Working through a nanobody interface with molybdopterin converting factor

The starting design is a nanobody modelled against molybdopterin converting factor from Acidiplasma. All structures and binding effects here are computed rather than measured.

Target: MKINVRYFASIRDITGRDEECIEINSDDINELKTILFKKYPELLDRRQIFFAVNEEYYNGQRLKDSDNIAVFPQVSGG

Starting binder: EVQLVESGGGVVQPGRSLRLSCAASGFTSEFYEDHWVRQAPGKGLEWIGNITPRGIIDYNPSLKSLVTISRDDSTNTLYLQMNSLRAEDTAIYYCARSPFGGNFPLGEGYADSWGKGTLVTVSS

Structure prediction before any mutation:
Amino acid sequence: MKINVRYFASIRDITGRDEECIEINSDDINELKTILFKKYPELLDRRQIFFAVNEEYYNGQRLKDSDNIAVFPQVSGG
Amino acid sequence: EVQLVESGGGVVQPGRSLRLSCAASGFTSEFYEDHWVRQAPGKGLEWIGNITPRGIIDYNPSLKSLVTISRDDSTNTLYLQMNSLRAEDTAIYYCARSPFGGNFPLGEGYADSWGKGTLVTVSS
């Protein structure tokens, strides 16, 4: 399936792009995460990184073809 | 599947120190983070802290001065050092492993595994 990925804030500085389409073989977001961490290893240097699926925080949902995934840093309280 | 086994709990006197261990075995996701969590009698779960794939450690601000998290990658073992223990530190202490980049502990279904817990009782 093909997944639309968008990068926000400091995540864009690491990836060098606003968005991309990534093909995965399963409906498991952890496959997508593994692809992203291998493609952009600097993401692993963060304390936290968050994923949202179709504008909702990831909450165990299975991915569907053409889903939209947002990748963003921890939003500081200040 | 990953299995997590906590150890090192028991009865300790106030003011003493205690080191808890969490041994991991089995298959896990390639990029994971580990957590320590505790539950005092009659209370909800309290997140203590975590350690990321690159070894970055973060703590619950209210517990930061009392605890130290470490990990030995050669033995796949997570540690929690607790100092100057008090009666309010009496709890069941759990370790948990989740894929990196999650909302742990916000959702119960998002850790790969939880340990069964080790009881720490701080009593004179």

Numbering runs sequentially along each chain, not by an antibody scheme. In CDR1, binder F31 rests on target T34, F37, K38 and L44, while CDR2 lies along target D45 and R47. In CDR3, binder F100 meets target F37, L44 and I49, and the loop's backbone hydrogen-bonds to target K33. Each mutant is compared with the parent sequence, meaning the best design so far.

Problem: This mutant combines P to M at position 99 with P to Q at position 105. P99 touches target N30, while P105 has no steady partner. Quick sanity check: gain, loss, or wash?

Solution: A large predicted gain, and both replacements enter the parent sequence. M99 adds contacts with target K33 and F37 and a backbone hydrogen bond to K33, while Q105 reaches target F50. Removing the prolines may let the loop settle closer, but neither replacement can be credited alone.

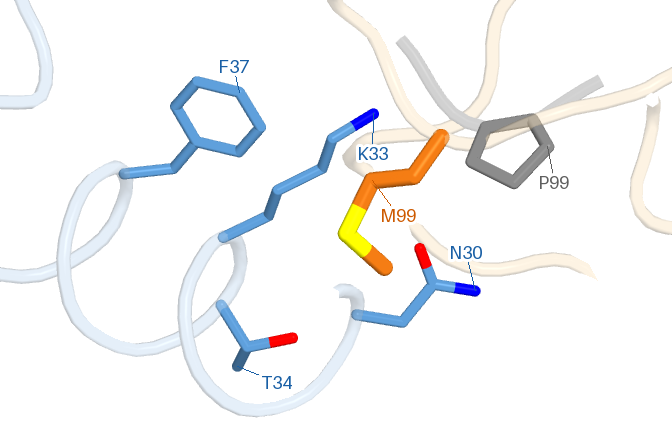
P to M at position 99 beside target N30, K33 and F37, with the old side chain gray, the new one orange and target residues blue. Dashes in these pictures mark polar contacts in a single prediction; the text goes by what most predictions agree on, which may be fewer bonds.

Problem: Binder F100 now touches target F37, L44, R47, Q48 and I49. What happens to binding with F to P at position 100?

Solution: Predicted binding gets weaker. Of those five partners, proline keeps only F37, probably because its small ring cannot span this largely hydrophobic patch.

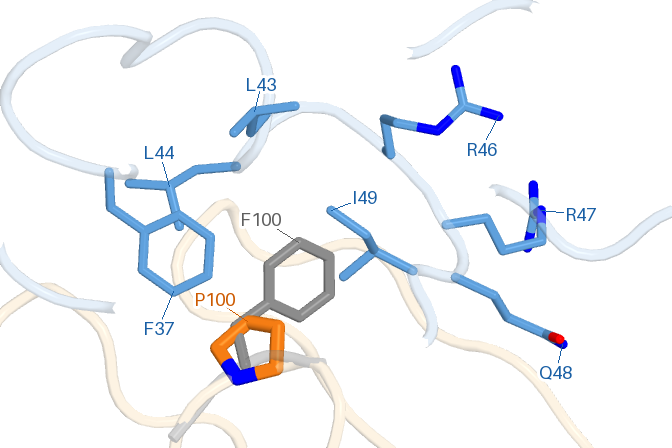
F to P at position 100 near target F37, L44 and I49.

Problem: Take F to A at position 100, replacing the same ring between target F37, L44 and I49. Is this mutant a better binder than the parent sequence?

Solution: No, it is predicted to be poorer. Alanine keeps the backbone bond to target K33 but otherwise touches only F37, suggesting that the missing bulk matters.

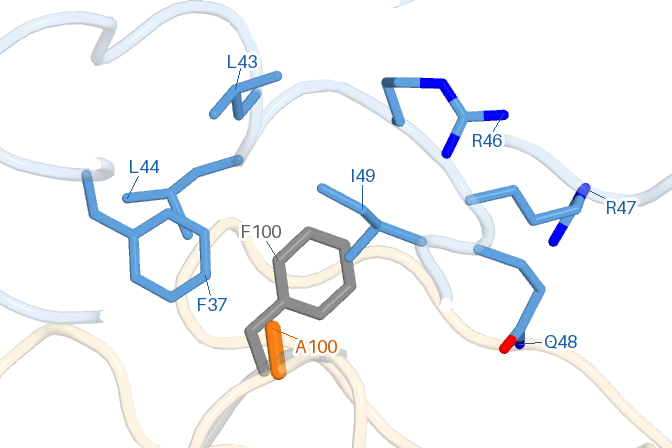
F to A at position 100 near target F37, L44 and I49.

Problem: Binder E108 lies against target Y57 and hydrogen-bonds to N59. Assess whether E to R at position 108 damages binding.

Solution: It doesn't; predicted binding is stable, and the parent sequence stays. Arginine only grazes target N59, so glutamate's charge and contacts seem dispensable.

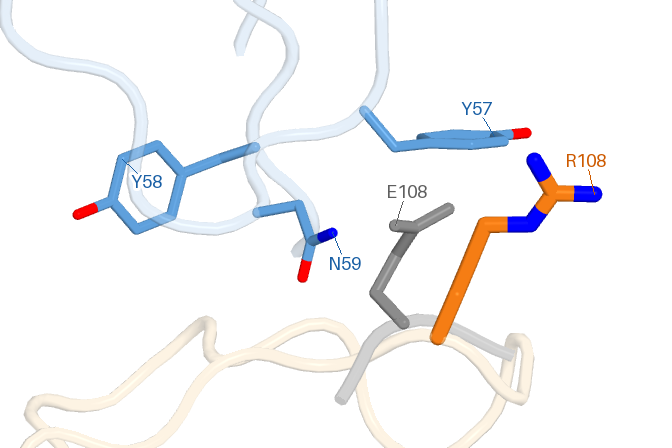
E to R at position 108 beside target Y57, Y58 and N59.

Problem: Binder R54 touches target L44, forms a salt bridge with D45 and hydrogen-bonds to the backbone of P41. Is R to K at position 54 a gain, a loss, or a wash?

Solution: A predicted wash, so arginine stays. Lysine loses the bond to target P41 but keeps the L44 contact and the salt bridge, which apparently suffice.

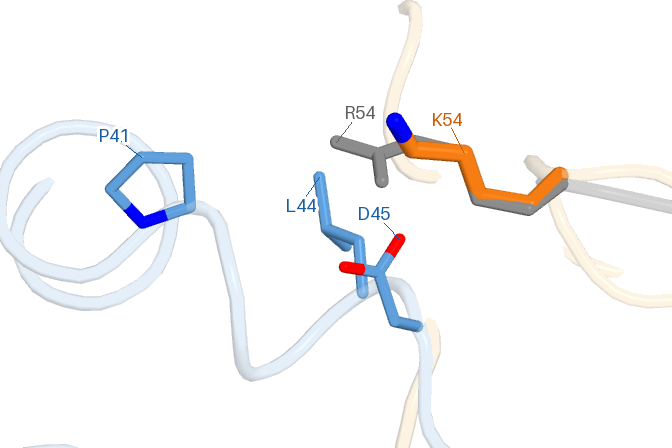
R to K at position 54 beside target P41, L44 and D45.

Problem: Binder M99 rests on target N30, K33 and F37. What happens if we go with M to I at position 99?

Solution: Predicted binding improves, and I99 joins the parent sequence. Its contacts are the same, so they do not explain the gain. The stiffer, branched side chain may help steady the loop.

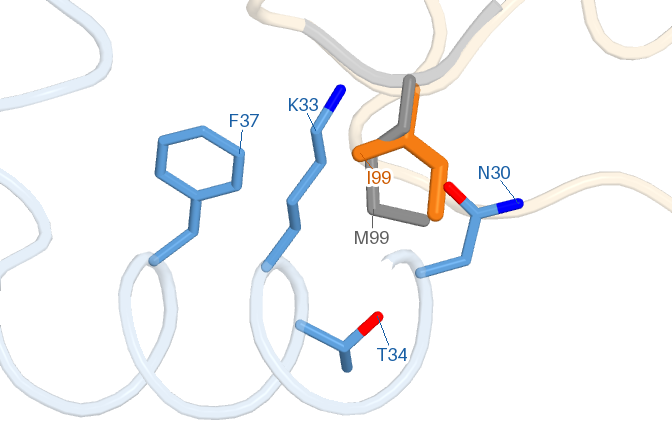
M to I at position 99 beside target N30, K33 and F37.

Problem: The backbone of binder G101 hydrogen-bonds to target K33. Does G to Q at position 101 make a better binder than the parent sequence?

Solution: No, it is predicted to be far poorer. Glutamine bonds to target K33 and the backbone of I49, but binder I99 and F100 both lose their backbone bonds to K33. Making room for a side chain probably distorts the loop.

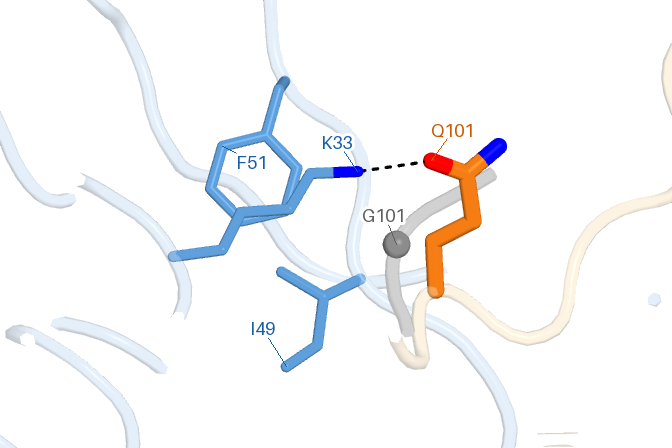
G to Q at position 101 near target K33, I49 and F51.

Problem: Binder F31 sits against target T34, F37, K38 and L44. Assess whether F to Y at position 31 harms binding.

Solution: It doesn't; modelled binding holds steady, and the parent sequence is unchanged. Tyrosine keeps all those partners except K38, so either aromatic ring seems to serve.

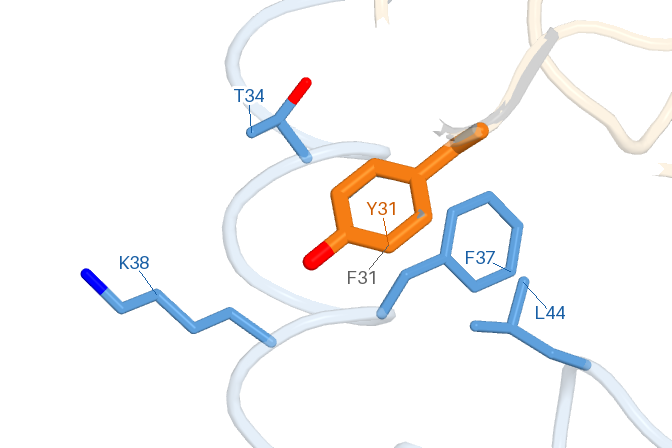
F to Y at position 31 beside target T34, F37, K38 and L44.

Problem: Combine L to I at position 106 with Y to Q at position 110. L106 touches target F50 and Y57, and Y110 lies along target Y58, N59 and G60. Gain, loss, or wash?

Solution: A predicted loss. I106 trades target F50 for V75, and Q110 keeps only target G60. Reduced contact with the target's aromatic rings is a plausible cause, though either replacement could be responsible.

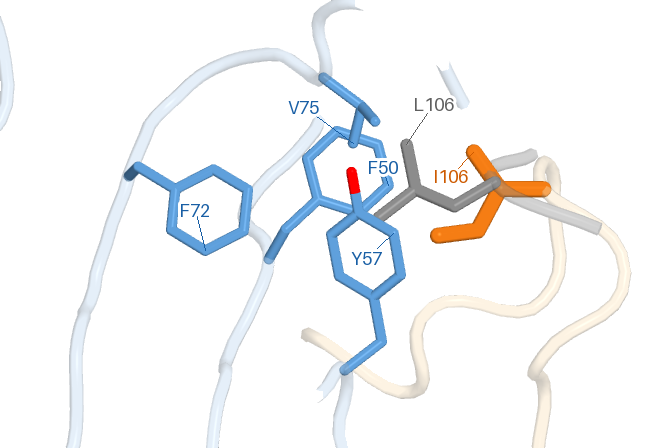
L to I at position 106 near target F50, Y57, F72 and V75.

Problem: Binder F100 covers the patch around target F37, and binder L106 meets target F50 and Y57. What happens with F to D at position 100 plus L to W at position 106?

Solution: Predicted binding gets much weaker. The mutant cannot be placed reliably, so its contacts are unknown. A charge on a hydrophobic patch is probably costly, and tryptophan may add crowding.

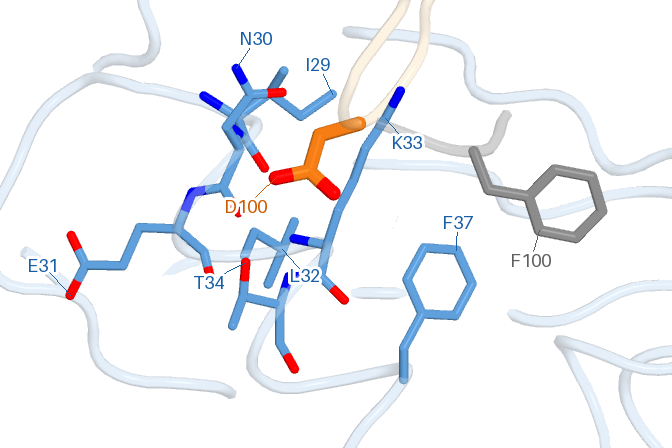
F to D at position 100, with the mutant laid onto the parent sequence's pose near target N30, K33 and F37.

Problem: Take G to V at position 101 with D to S at position 112. The old residues hydrogen-bond to target K33 and N30, respectively. Is this version a better binder than the parent sequence?

Solution: No, it is expected to be far poorer, and no trustworthy pose emerges. Valine may crowd the loop and serine may fall short of target N30, but their effects cannot be separated here.

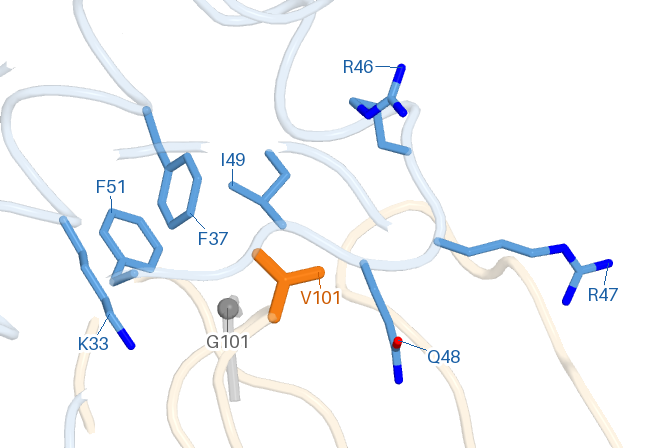
G to V at position 101 near target K33, F37 and I49.

Problem: Binder G109 only brushes target N59. Assess whether G to L at position 109 damages binding.

Solution: It doesn't; predicted binding improves, and L109 enters the parent sequence. Leucine makes no lasting contact with the target, so the contacts leave this gain unexplained. An effect on loop shape is possible.

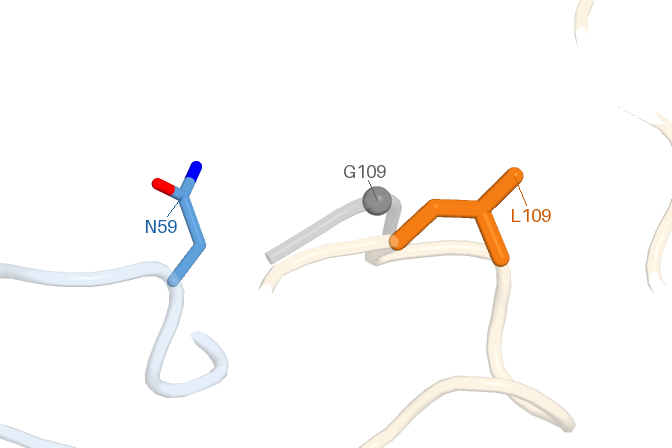
G to L at position 109 near target N59.

Problem: Binder D112 hydrogen-bonds to target N30. Quick check on D to A at position 112: gain, loss, or wash?

Solution: A large predicted loss. Alanine loses touch with the target, binder I99 and F100 lose their backbone bonds to target K33, and binder N103 loses its bond to target F51. Aspartate may therefore position much of CDR3.

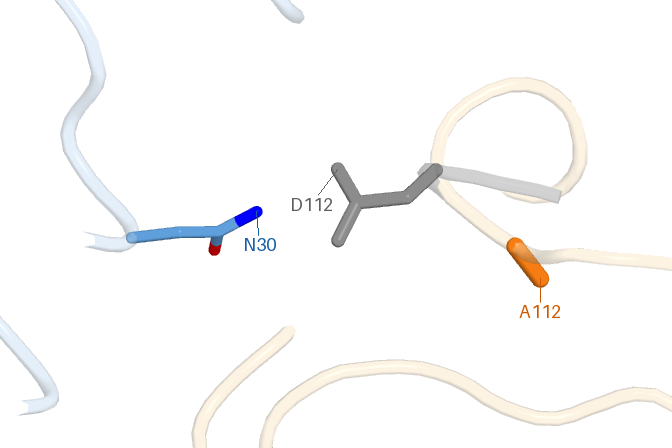
D to A at position 112 near target N30.

Problem: Binder I99 touches target N30, K33 and F37, while binder E108 meets target Y57 and N59. What happens with I to M at position 99 plus E to R at position 108?

Solution: Modelled binding gets weaker. Both positions keep their neighbors but lose their hydrogen bonds, to target K33 and N59 respectively. The earlier single replacements make position 99 the likelier cause.

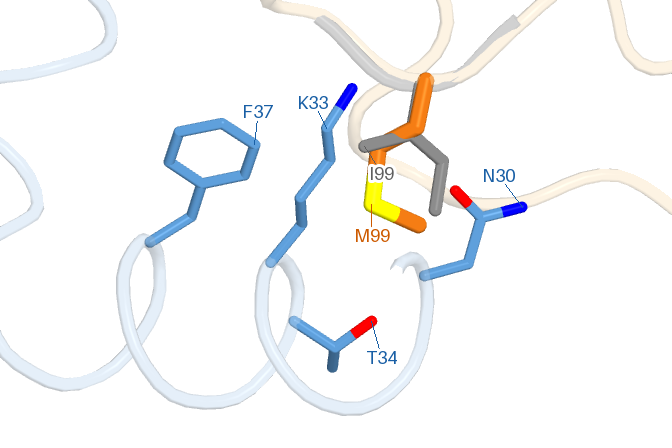
I to M at position 99 beside target N30, K33 and F37.

Problem: Binder F100 still touches target F37, L44, R47, Q48 and I49. Does F to L at position 100 give a better binder than the parent sequence?

Solution: No, a poorer one is predicted. Leucine keeps the three hydrophobic partners but misses R47 and Q48, suggesting that the ring's reach matters as well as its nonpolar character.

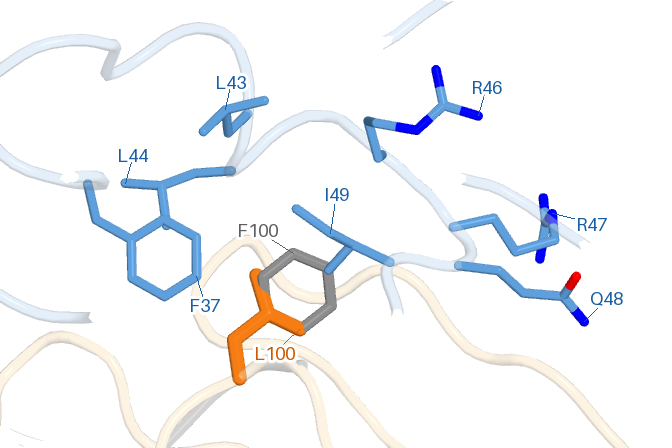
F to L at position 100 near target F37, L44, R47, Q48 and I49.

Problem: Binder Y110 spans target Y58, N59 and G60. Assess whether Y to D at position 110 damages binding.

Solution: It does; predicted binding suffers. Aspartate touches only target N59, and is probably too short and polar to replace a broad ring.

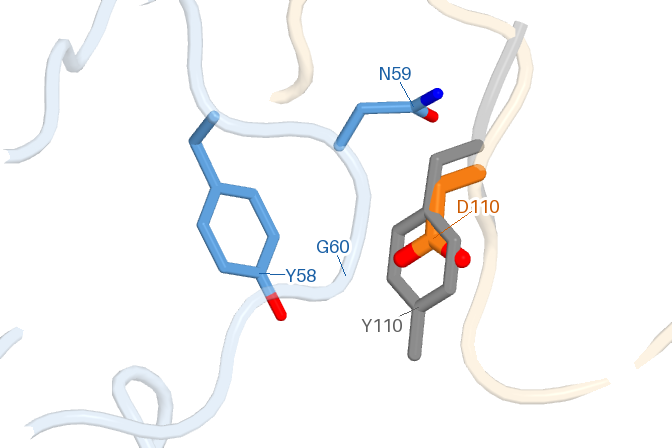
Y to D at position 110 beside target Y58, N59 and G60.

Problem: Combine Y to F at position 110 with D to R at position 112. Y110 covers target Y58 through G60, and D112 bonds to target N30. Gain, loss, or wash?

Solution: A large computed loss. F110 keeps only target G60, and R112 finds no stable partner. Given the alanine result at 112, losing aspartate could be enough, though phenylalanine may contribute.

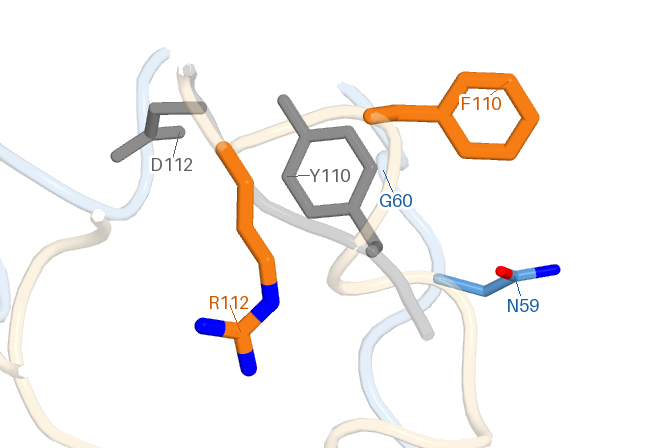
Y to F at position 110 and D to R at position 112, with the old binder laid onto the new pose near target N59 and G60.

The best design carries P to I at position 99, P to Q at position 105 and G to L at position 109. It is predicted to bind far better than the start, with a confidently modelled interface.

Final binder: EVQLVESGGGVVQPGRSLRLSCAASGFTSEFYEDHWVRQAPGKGLEWIGNITPRGIIDYNPSLKSLVTISRDDSTNTLYLQMNSLRAEDTAIYYCARSIFGGNFQLGELYADSWGKGTLVTVSS

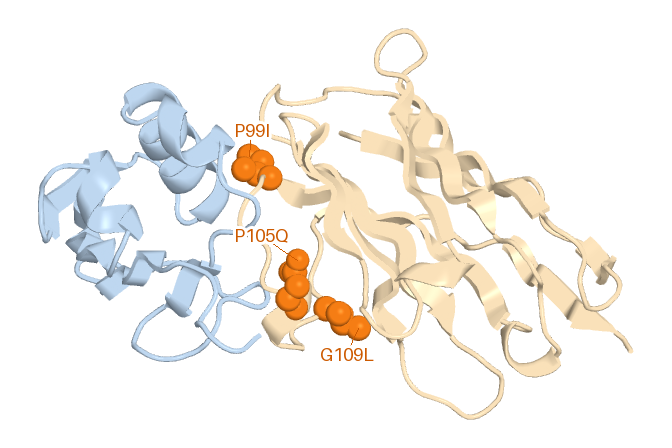
The whole final complex, with the target pale blue, the binder pale orange and side chains that differ from the start as orange spheres.

For this target, the predictions favor an interface carried mainly by CDR3. They prefer branched, hydrophobic isoleucine at binder position 99, a phenyl ring at 100 and glycine at 101, which together cover the patch around target F37 and offer their backbones to target K33. They also favor aspartate at 112 to bond with target N30, tyrosine at 110 along target Y58 through G60, and leucine over glycine at 109. Binder Q105 and L106 lie against target F50, though neither is tested alone.

The predictions tolerate tyrosine at 31, lysine at 54 and arginine at 108. They argue against restoring the pair of prolines, shrinking the side chain at 100 or 110 and, most strongly, adding bulk at 101 or giving up the aspartate at 112.